Biochemist: The target is a DUF38 domain-containing protein from Caenorhabditis, possibly just one domain of it, and we start from a 64-residue minibinder.

Target: MDQWKQAEHLELYGFNLPSIEHLLHFTTIETEFEPFSMEDLVQLCNGLSESINFESYTMKTRERLDTDAIKEALNLQQTTSPEVYSIPNSNLVVEFSWGSRVLKLRKCSV

Starting binder: PPKRFFLIKEDDNFRLLRYVSDDGKDYYVYIRISDNHIRLILIPPSSSLSPDEEVSLEDLIKAL

Computed backbone of the complex, before any changes:
Amino acid sequence: MDQWKQAEHLELYGFNLPSIEHLLHFTTIETEFEPFSMEDLVQLCNGLSESINFESYTMKTRERLDTDAIKEALNLQQTTSPEVYSIPNSNLVVEFSWGSRVLKLRKCSV
Amino acid sequence: PPKRFFLIKEDDNFRLLRYVSDDGKDYYVYIRISDNHIRLILIPPSSSLSPDEEVSLEDLIKAL
């Protein structure tokens, strides 16, 4: 039985991020890792925006994220909430917290 | 030598693997699978805090 494909919830600590194709079936994902390319982030958001089951992805880092680079890469648009941004033409929002050490990607309920 | 995983302990929801890197360092992989939930934790040698590209997550995924 393919336990990875059957699972809905993933917690992944200490590993580098796998190829994004391995992540697209999860409902919730939590990771802690350091290397992250803007290209990988864009591809991940595109894939997750198309997932019927996806709800949220929490990315934890030891170092502060480059939020300006992330905003540019995803073309983030400010919402009425100062730490919450929308991704244009998608059902996803991005929240920054903990001094930009946590990024939460979540499906917008509307 | 190729990268290797060795099973140390296993029960219904839990596996602990030992991984020996090419430079002889011991890593441990904690795996918990229950109720559609997977938790994977890479435990590096006590002296290392660096991300470890030598431990193949892809190989673990194929095994699960």

Where does the binder sit?

Structural biologist: Near the target's N-terminus. The binder's fourth strand pairs with the target strand running from His9 to Tyr13, while its helix lies against the target's Trp4, Phe15, Pro18 and His22. Every structure and outcome here is computed, and none is measured. Each mutant is compared with the template, the best design so far.

Biochemist: Suppose I claim that the N36K, I41T, L60I mutant and the starting design bind about equally. True or false?

Structural biologist: False; the mutant is predicted to bind better. In the binder's loop, Lys36 keeps asparagine's backbone hydrogen bonds and adds a salt bridge to the target's Glu8. Thr41 and Ile60 still touch the target's Tyr13 and Phe15, respectively. The charge pair plausibly helps, though the changes came together. This becomes the template.

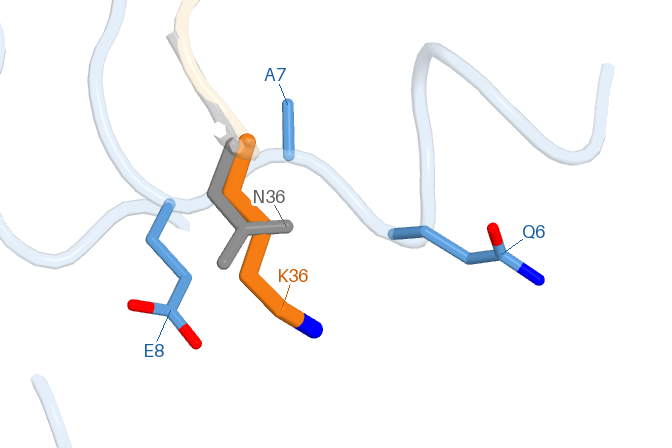
N36K near the target's Gln6, Ala7 and Glu8, with the old side chain gray, the new one orange and target residues blue. In every panel, a dashed line is a polar contact in that particular model; the description keeps to bonds found in a majority of the models.

Biochemist: With L40D, E58A, I61E and L64N, would the complex be more or less stable?

Structural biologist: Much less stable, in the prediction. The binder's strand residue Leu40 lay against the target's Leu12 and Phe15, a greasy spot that probably suits aspartate poorly. The other changes forfeit contacts with the target's Gln3, Trp4, Ser19 and His22, and the binder shifts.

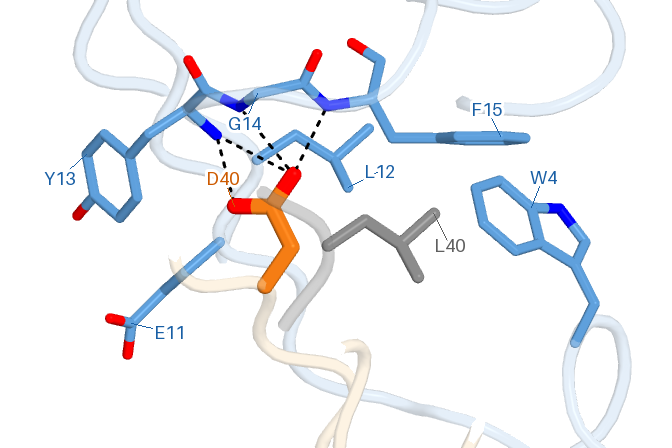
L40D with the target's Trp4 and Glu11 through Phe15.

Biochemist: Which binds more tightly, the template or the E53S, I61L, A63D mutant?

Structural biologist: The template, by a wide computed margin. On the binder's helix, Leu61 keeps the target's Trp4 but trades His22 for Leu17. Positions 53 and 63 hardly touch the target, so these contacts leave the size of the drop unexplained.

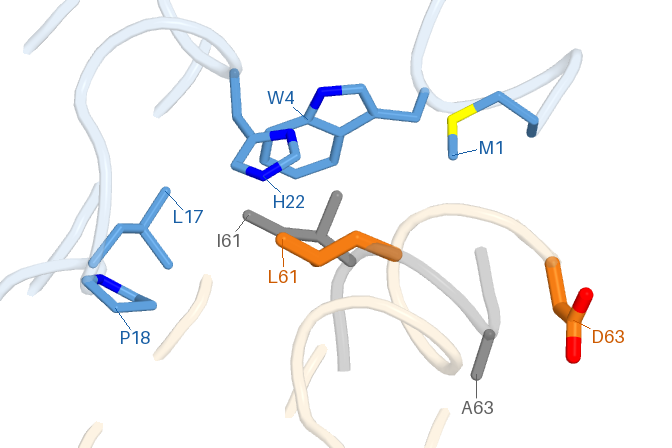
I61L and A63D near the target's Met1, Trp4, Leu17 and His22.

Biochemist: Would binding be better or worse after R39I, L42Y and I60W?

Structural biologist: Far worse, the prediction says. Ile39 cannot form arginine's salt bridge to the target's Glu11, and Trp60 loses the target's Phe15. Tyr42, on the pairing strand, keeps leucine's contacts, although its ring may fit less comfortably.

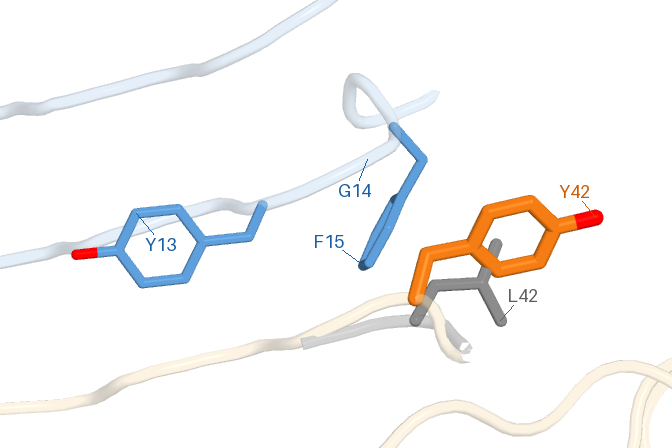
L42Y beside the target's Tyr13, Gly14 and Phe15.

Biochemist: True or false: the R15F, R39I, L57M, I61D mutant outperforms the template.

Structural biologist: False; it is expected to underperform badly. Phe15 in the binder cannot make arginine's hydrogen bond to the target's Gln3, and the Glu11 salt bridge goes again. On the helix, Met57 leaves the target's Leu12, Phe15 and Pro18 for Trp4, while charged Asp61 abandons Trp4 and His22.

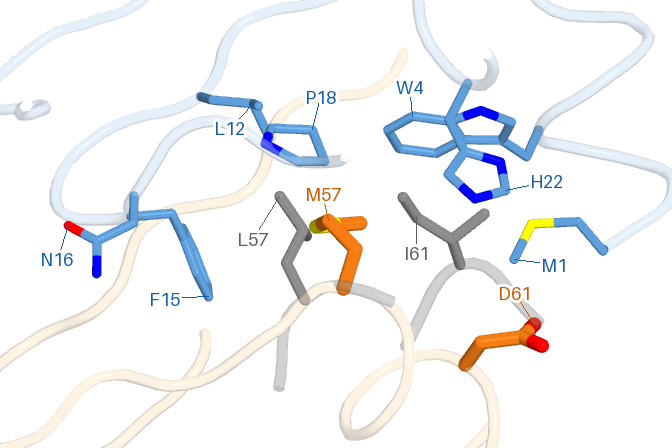
L57M and I61D among the target's Trp4, Leu12, Phe15, Pro18 and His22.

Biochemist: Is the L49Y, I61T, L64Y mutant a tighter or looser binder?

Structural biologist: Much looser, as modelled. The smaller Thr61 keeps the target's Trp4 but loses His22. At the binder's tip, Tyr64 touches the target's Met1, giving up Trp4 and a backbone bond to Gln3. Position 49 makes no lasting contact, so I suspect poorer packing around Trp4.

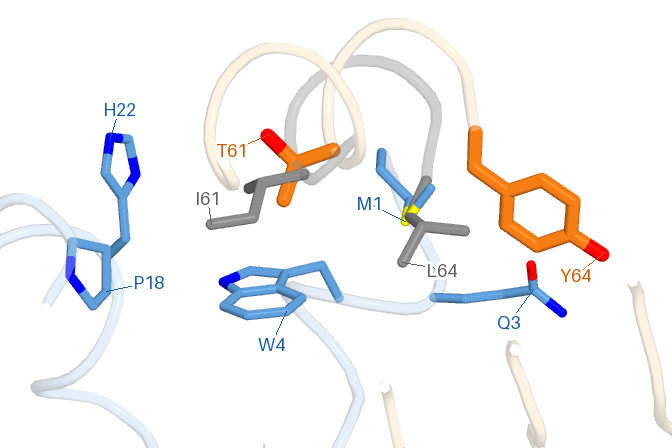
L64Y and I61T near the target's Met1, Gln3, Trp4 and His22.

Biochemist: I claim that I33V, I38T, R39Q and E58L leave binding about the same.

Structural biologist: False; predicted binding is far worse. The binder's Ile38 nestled against the target's Trp4, Ala7 and Leu10; small, polar threonine retains only Ala7, and the strand pairing slips. Gln39 reduces the Glu11 salt bridge to a hydrogen bond, Val33 loses the target's Gln3, and Leu58 loses Ser19.

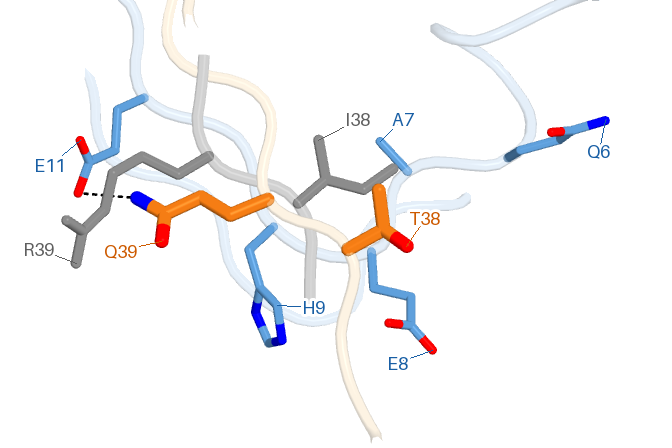
I38T and R39Q near the target's Ala7, His9 and Glu11, with the old binder overlaid on the new pose.

Biochemist: Would I33T, T41L, V55W and E58K make the complex more or less stable?

Structural biologist: Far less stable, by the calculation. The binder's Glu58 hydrogen-bonded to the target's Ser19 and touched His22; lysine does neither, perhaps because it cannot accept hydrogen bonds. Thr33 only grazes the target's Gln3, Trp55 finds no partner, and Leu41 still meets Tyr13.

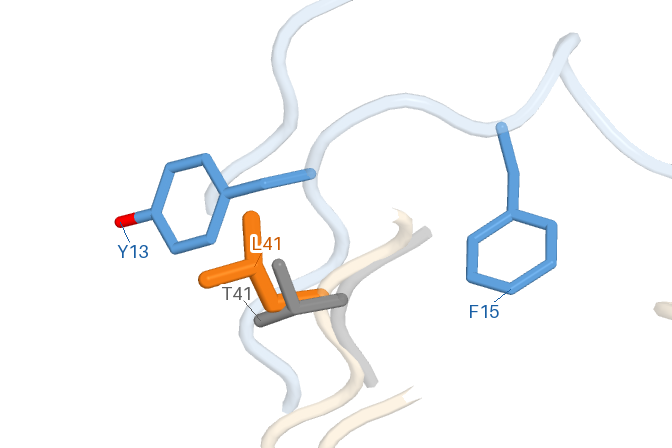
T41L beside the target's Tyr13 and Phe15.

Biochemist: Compare the I33E, K36V, A63T mutant with the template. Which binds more tightly?

Structural biologist: The template is predicted to. Val36 preserves the backbone bonds but has no charge for the target's Glu8, and Glu33 largely loses isoleucine's contact with the target's Gln3. Either could matter; Thr63 stays clear of the target.

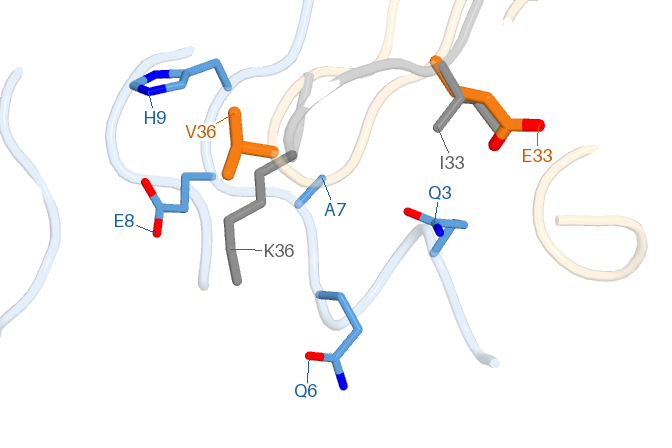
K36V and I33E near the target's Gln3, Glu8 and His9.

Biochemist: Better or worse after K36R, L42F and L57M?

Structural biologist: Much worse, computationally. Arg36 keeps the salt bridge to the target's Glu8, and Phe42 keeps leucine's contacts. Met57 loses the target's Leu12, and the binder's Thr41 slips off Tyr13. Such modest differences hardly explain the result, though this is another ring at 42.

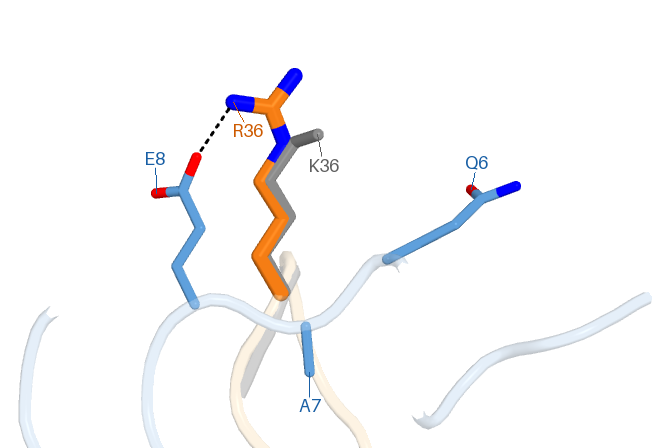
K36R near the target's Gln6, Ala7 and Glu8.

Biochemist: True or false: the L40I, L42Q, E53D, L57I mutant beats the template.

Structural biologist: False; they are predicted to tie. The isoleucines reproduce the leucines' hydrophobic contacts, and Asp53 gives up only a glancing one. Gln42 still touches the target's Phe15 and hydrogen-bonds to the Gly14 backbone, so this position apparently tolerates a slender polar side chain. The template stays.

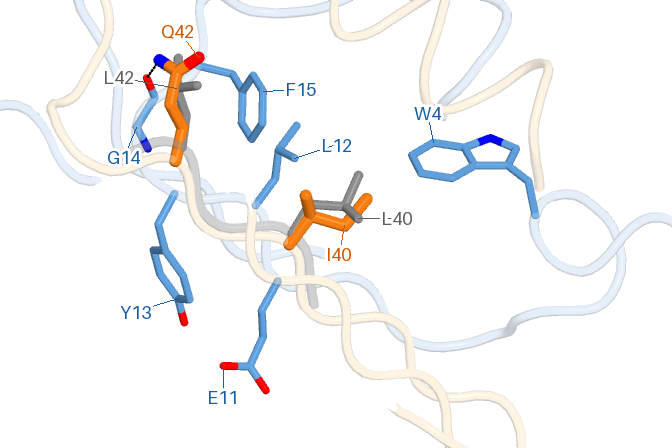
L40I and L42Q with the target's Trp4 and Glu11 through Phe15.

Biochemist: Tighter or looser with R15K, L57I and L64I?

Structural biologist: Neither; computed affinity roughly matches the template's. Lys15 drops the hydrogen bond to the target's Gln3, suggesting it is dispensable. Ile64 only brushes the target's Trp4, but Ile57 now reaches that ring and may compensate.

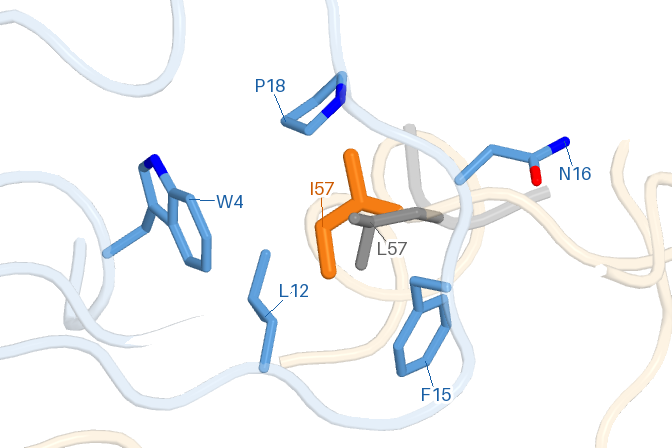
L57I among the target's Trp4, Leu12, Phe15 and Pro18.

Biochemist: My claim is that the I38M, L57F, K62W mutant binds about as well as the template.

Structural biologist: False; it is predicted to bind worse. Met38 and Phe57 keep the old contacts and add the target's Gln3 and Trp4, respectively, while Trp62 reaches its Met1. Extra contact evidently need not mean better fit, and the cause is unclear.

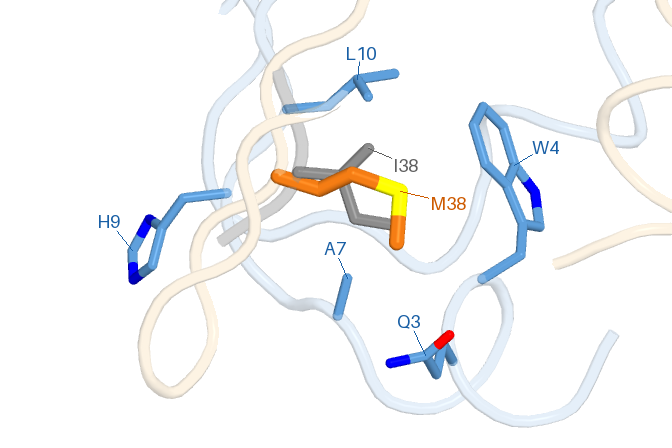
I38M against the target's Gln3, Trp4, Ala7 and Leu10.

Biochemist: With Y30E, D52S, L57I and K62R, is the complex more or less stable?

Structural biologist: More stable, as predicted. In a binder loop, Asp52 had no lasting contact, whereas the small, neutral Ser52 settles against the target's Phe15 and Asn16 and hydrogen-bonds to the latter. Ile57 keeps Phe15 and Pro18 but loses Leu12; Glu30 and Arg62 offer little contact. Serine is a plausible but unproven contributor. This is the new template.

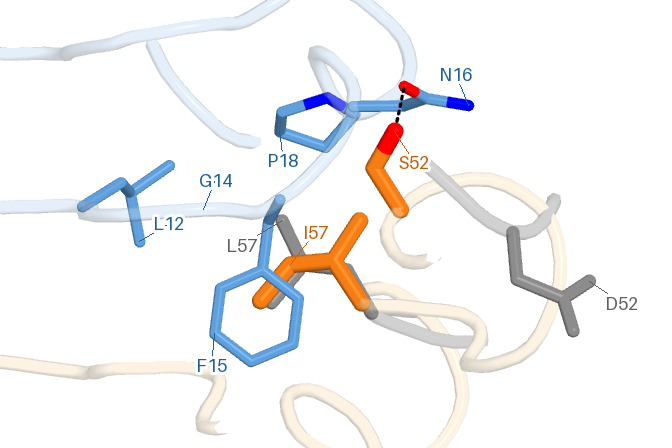
L57I and D52S near the target's Leu12, Phe15, Asn16 and Pro18.

Biochemist: Which binds more tightly, that template or its R15F, K36I, I57F mutant?

Structural biologist: The template, by a large predicted margin. Ile36 loses the salt bridge to the target's Glu8, and the binder's Phe15 loses Gln3. Phe57 touches more of the target, yet the binder's Ser52 leaves Asn16, perhaps displaced by the bulk.

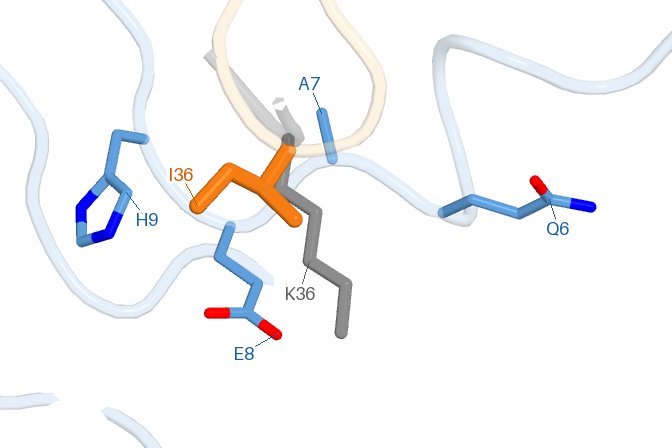
K36I near the target's Glu8 and His9.

Biochemist: Would binding be better or worse after E58W, I61R and L64E?

Structural biologist: Worse, it appears from the prediction. Trp58 touches the target's His22 but loses the Ser19 hydrogen bonds. Arg61 and Glu64 both leave the target's Trp4, consistent with that surface preferring hydrocarbon to charge.

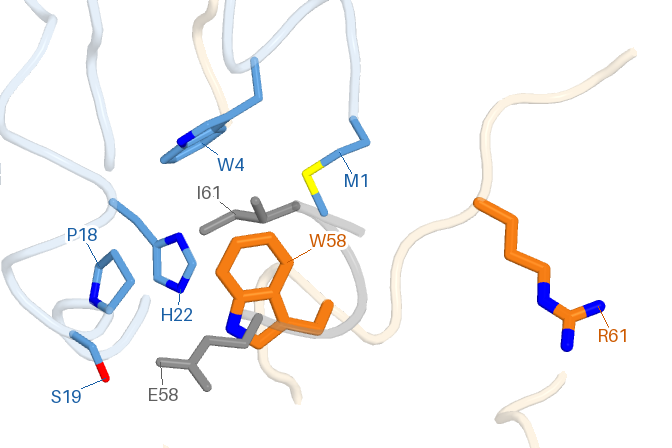
E58W and I61R near the target's Trp4, Pro18, Ser19 and His22.

Biochemist: True or false: the L42F, S52D, L64D mutant outperforms the template.

Structural biologist: False; its modelled binding is far weaker. Asp52 loses the target's Phe15 and Asn16, and Asp64 loses Gln3 and Trp4. Phe42 preserves leucine's contacts, but every mutant with a ring there has fared badly.

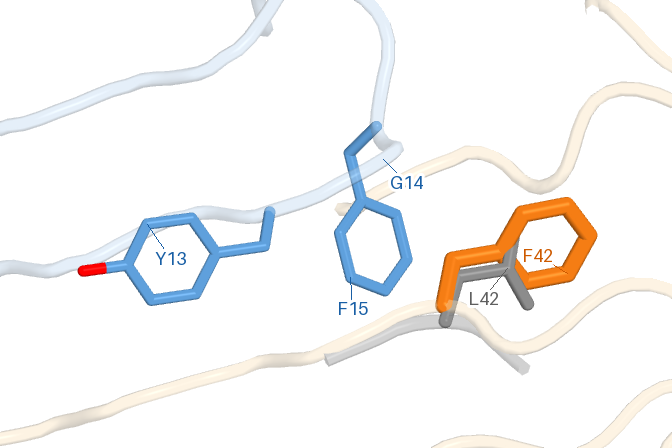
L42F beside the target's Tyr13, Gly14 and Phe15.

Biochemist: Is the T41S, S52G, I61L mutant tighter or looser?

Structural biologist: Neither; predicted affinity is similar, and the template stays. Ser41 merely skims the target's Tyr13, and Gly52 lacks the bond to Asn16, so serine's earlier advantage, if any, may lie in removing aspartate. Leu61 retains the target's Trp4 and His22, suggesting that I61L alone does not explain the earlier drop.

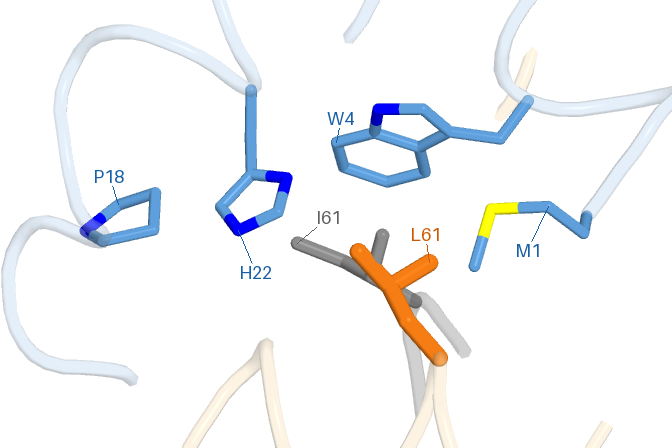
I61L near the target's Trp4, Pro18 and His22.

Biochemist: Which design comes out best overall?

Structural biologist: The one carrying N36K, I41T and L60I together with Y30E, D52S, L57I and K62R. It has a confidently modelled interface and is predicted to bind better than the start.

Final binder: PPKRFFLIKEDDNFRLLRYVSDDGKDYYVEIRISDKHIRLTLIPPSSSLSPSEEVSIEDIIRAL

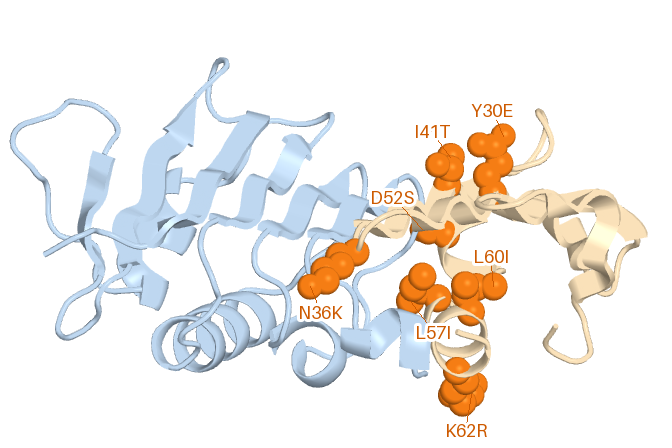
The final complex, with the target pale blue, the binder pale orange and side chains that differ from the start as orange spheres.

Biochemist: So what does this target want from a binder?

Structural biologist: The predictions favor backbone pairing between binder positions 36 to 42 and the target's Glu8 through Tyr13, with Lys36 and Arg39 answering the target's Glu8 and Glu11. They favor isoleucine at 38 against Trp4, Ala7 and Leu10, and leucine or isoleucine at 40 against Leu12 and Phe15. Position 42 accepts leucine or glutamine.

Along the binder's helix and tip, they favor leucine or isoleucine at 57, 61 and 64, covering the target's Trp4, Phe15, Pro18 and His22, with Glu58 hydrogen-bonding to Ser19. Ile33 is worth keeping against the target's Gln3, and a small neutral residue suits position 52 beside Asn16.

Because the changes came in groups, these preferences are inferences. On that evidence, avoid rings at 42 and 57, charges at 40, 61 and 64, and replacements that sacrifice the salt bridges or the hydrogen bonds to Ser19.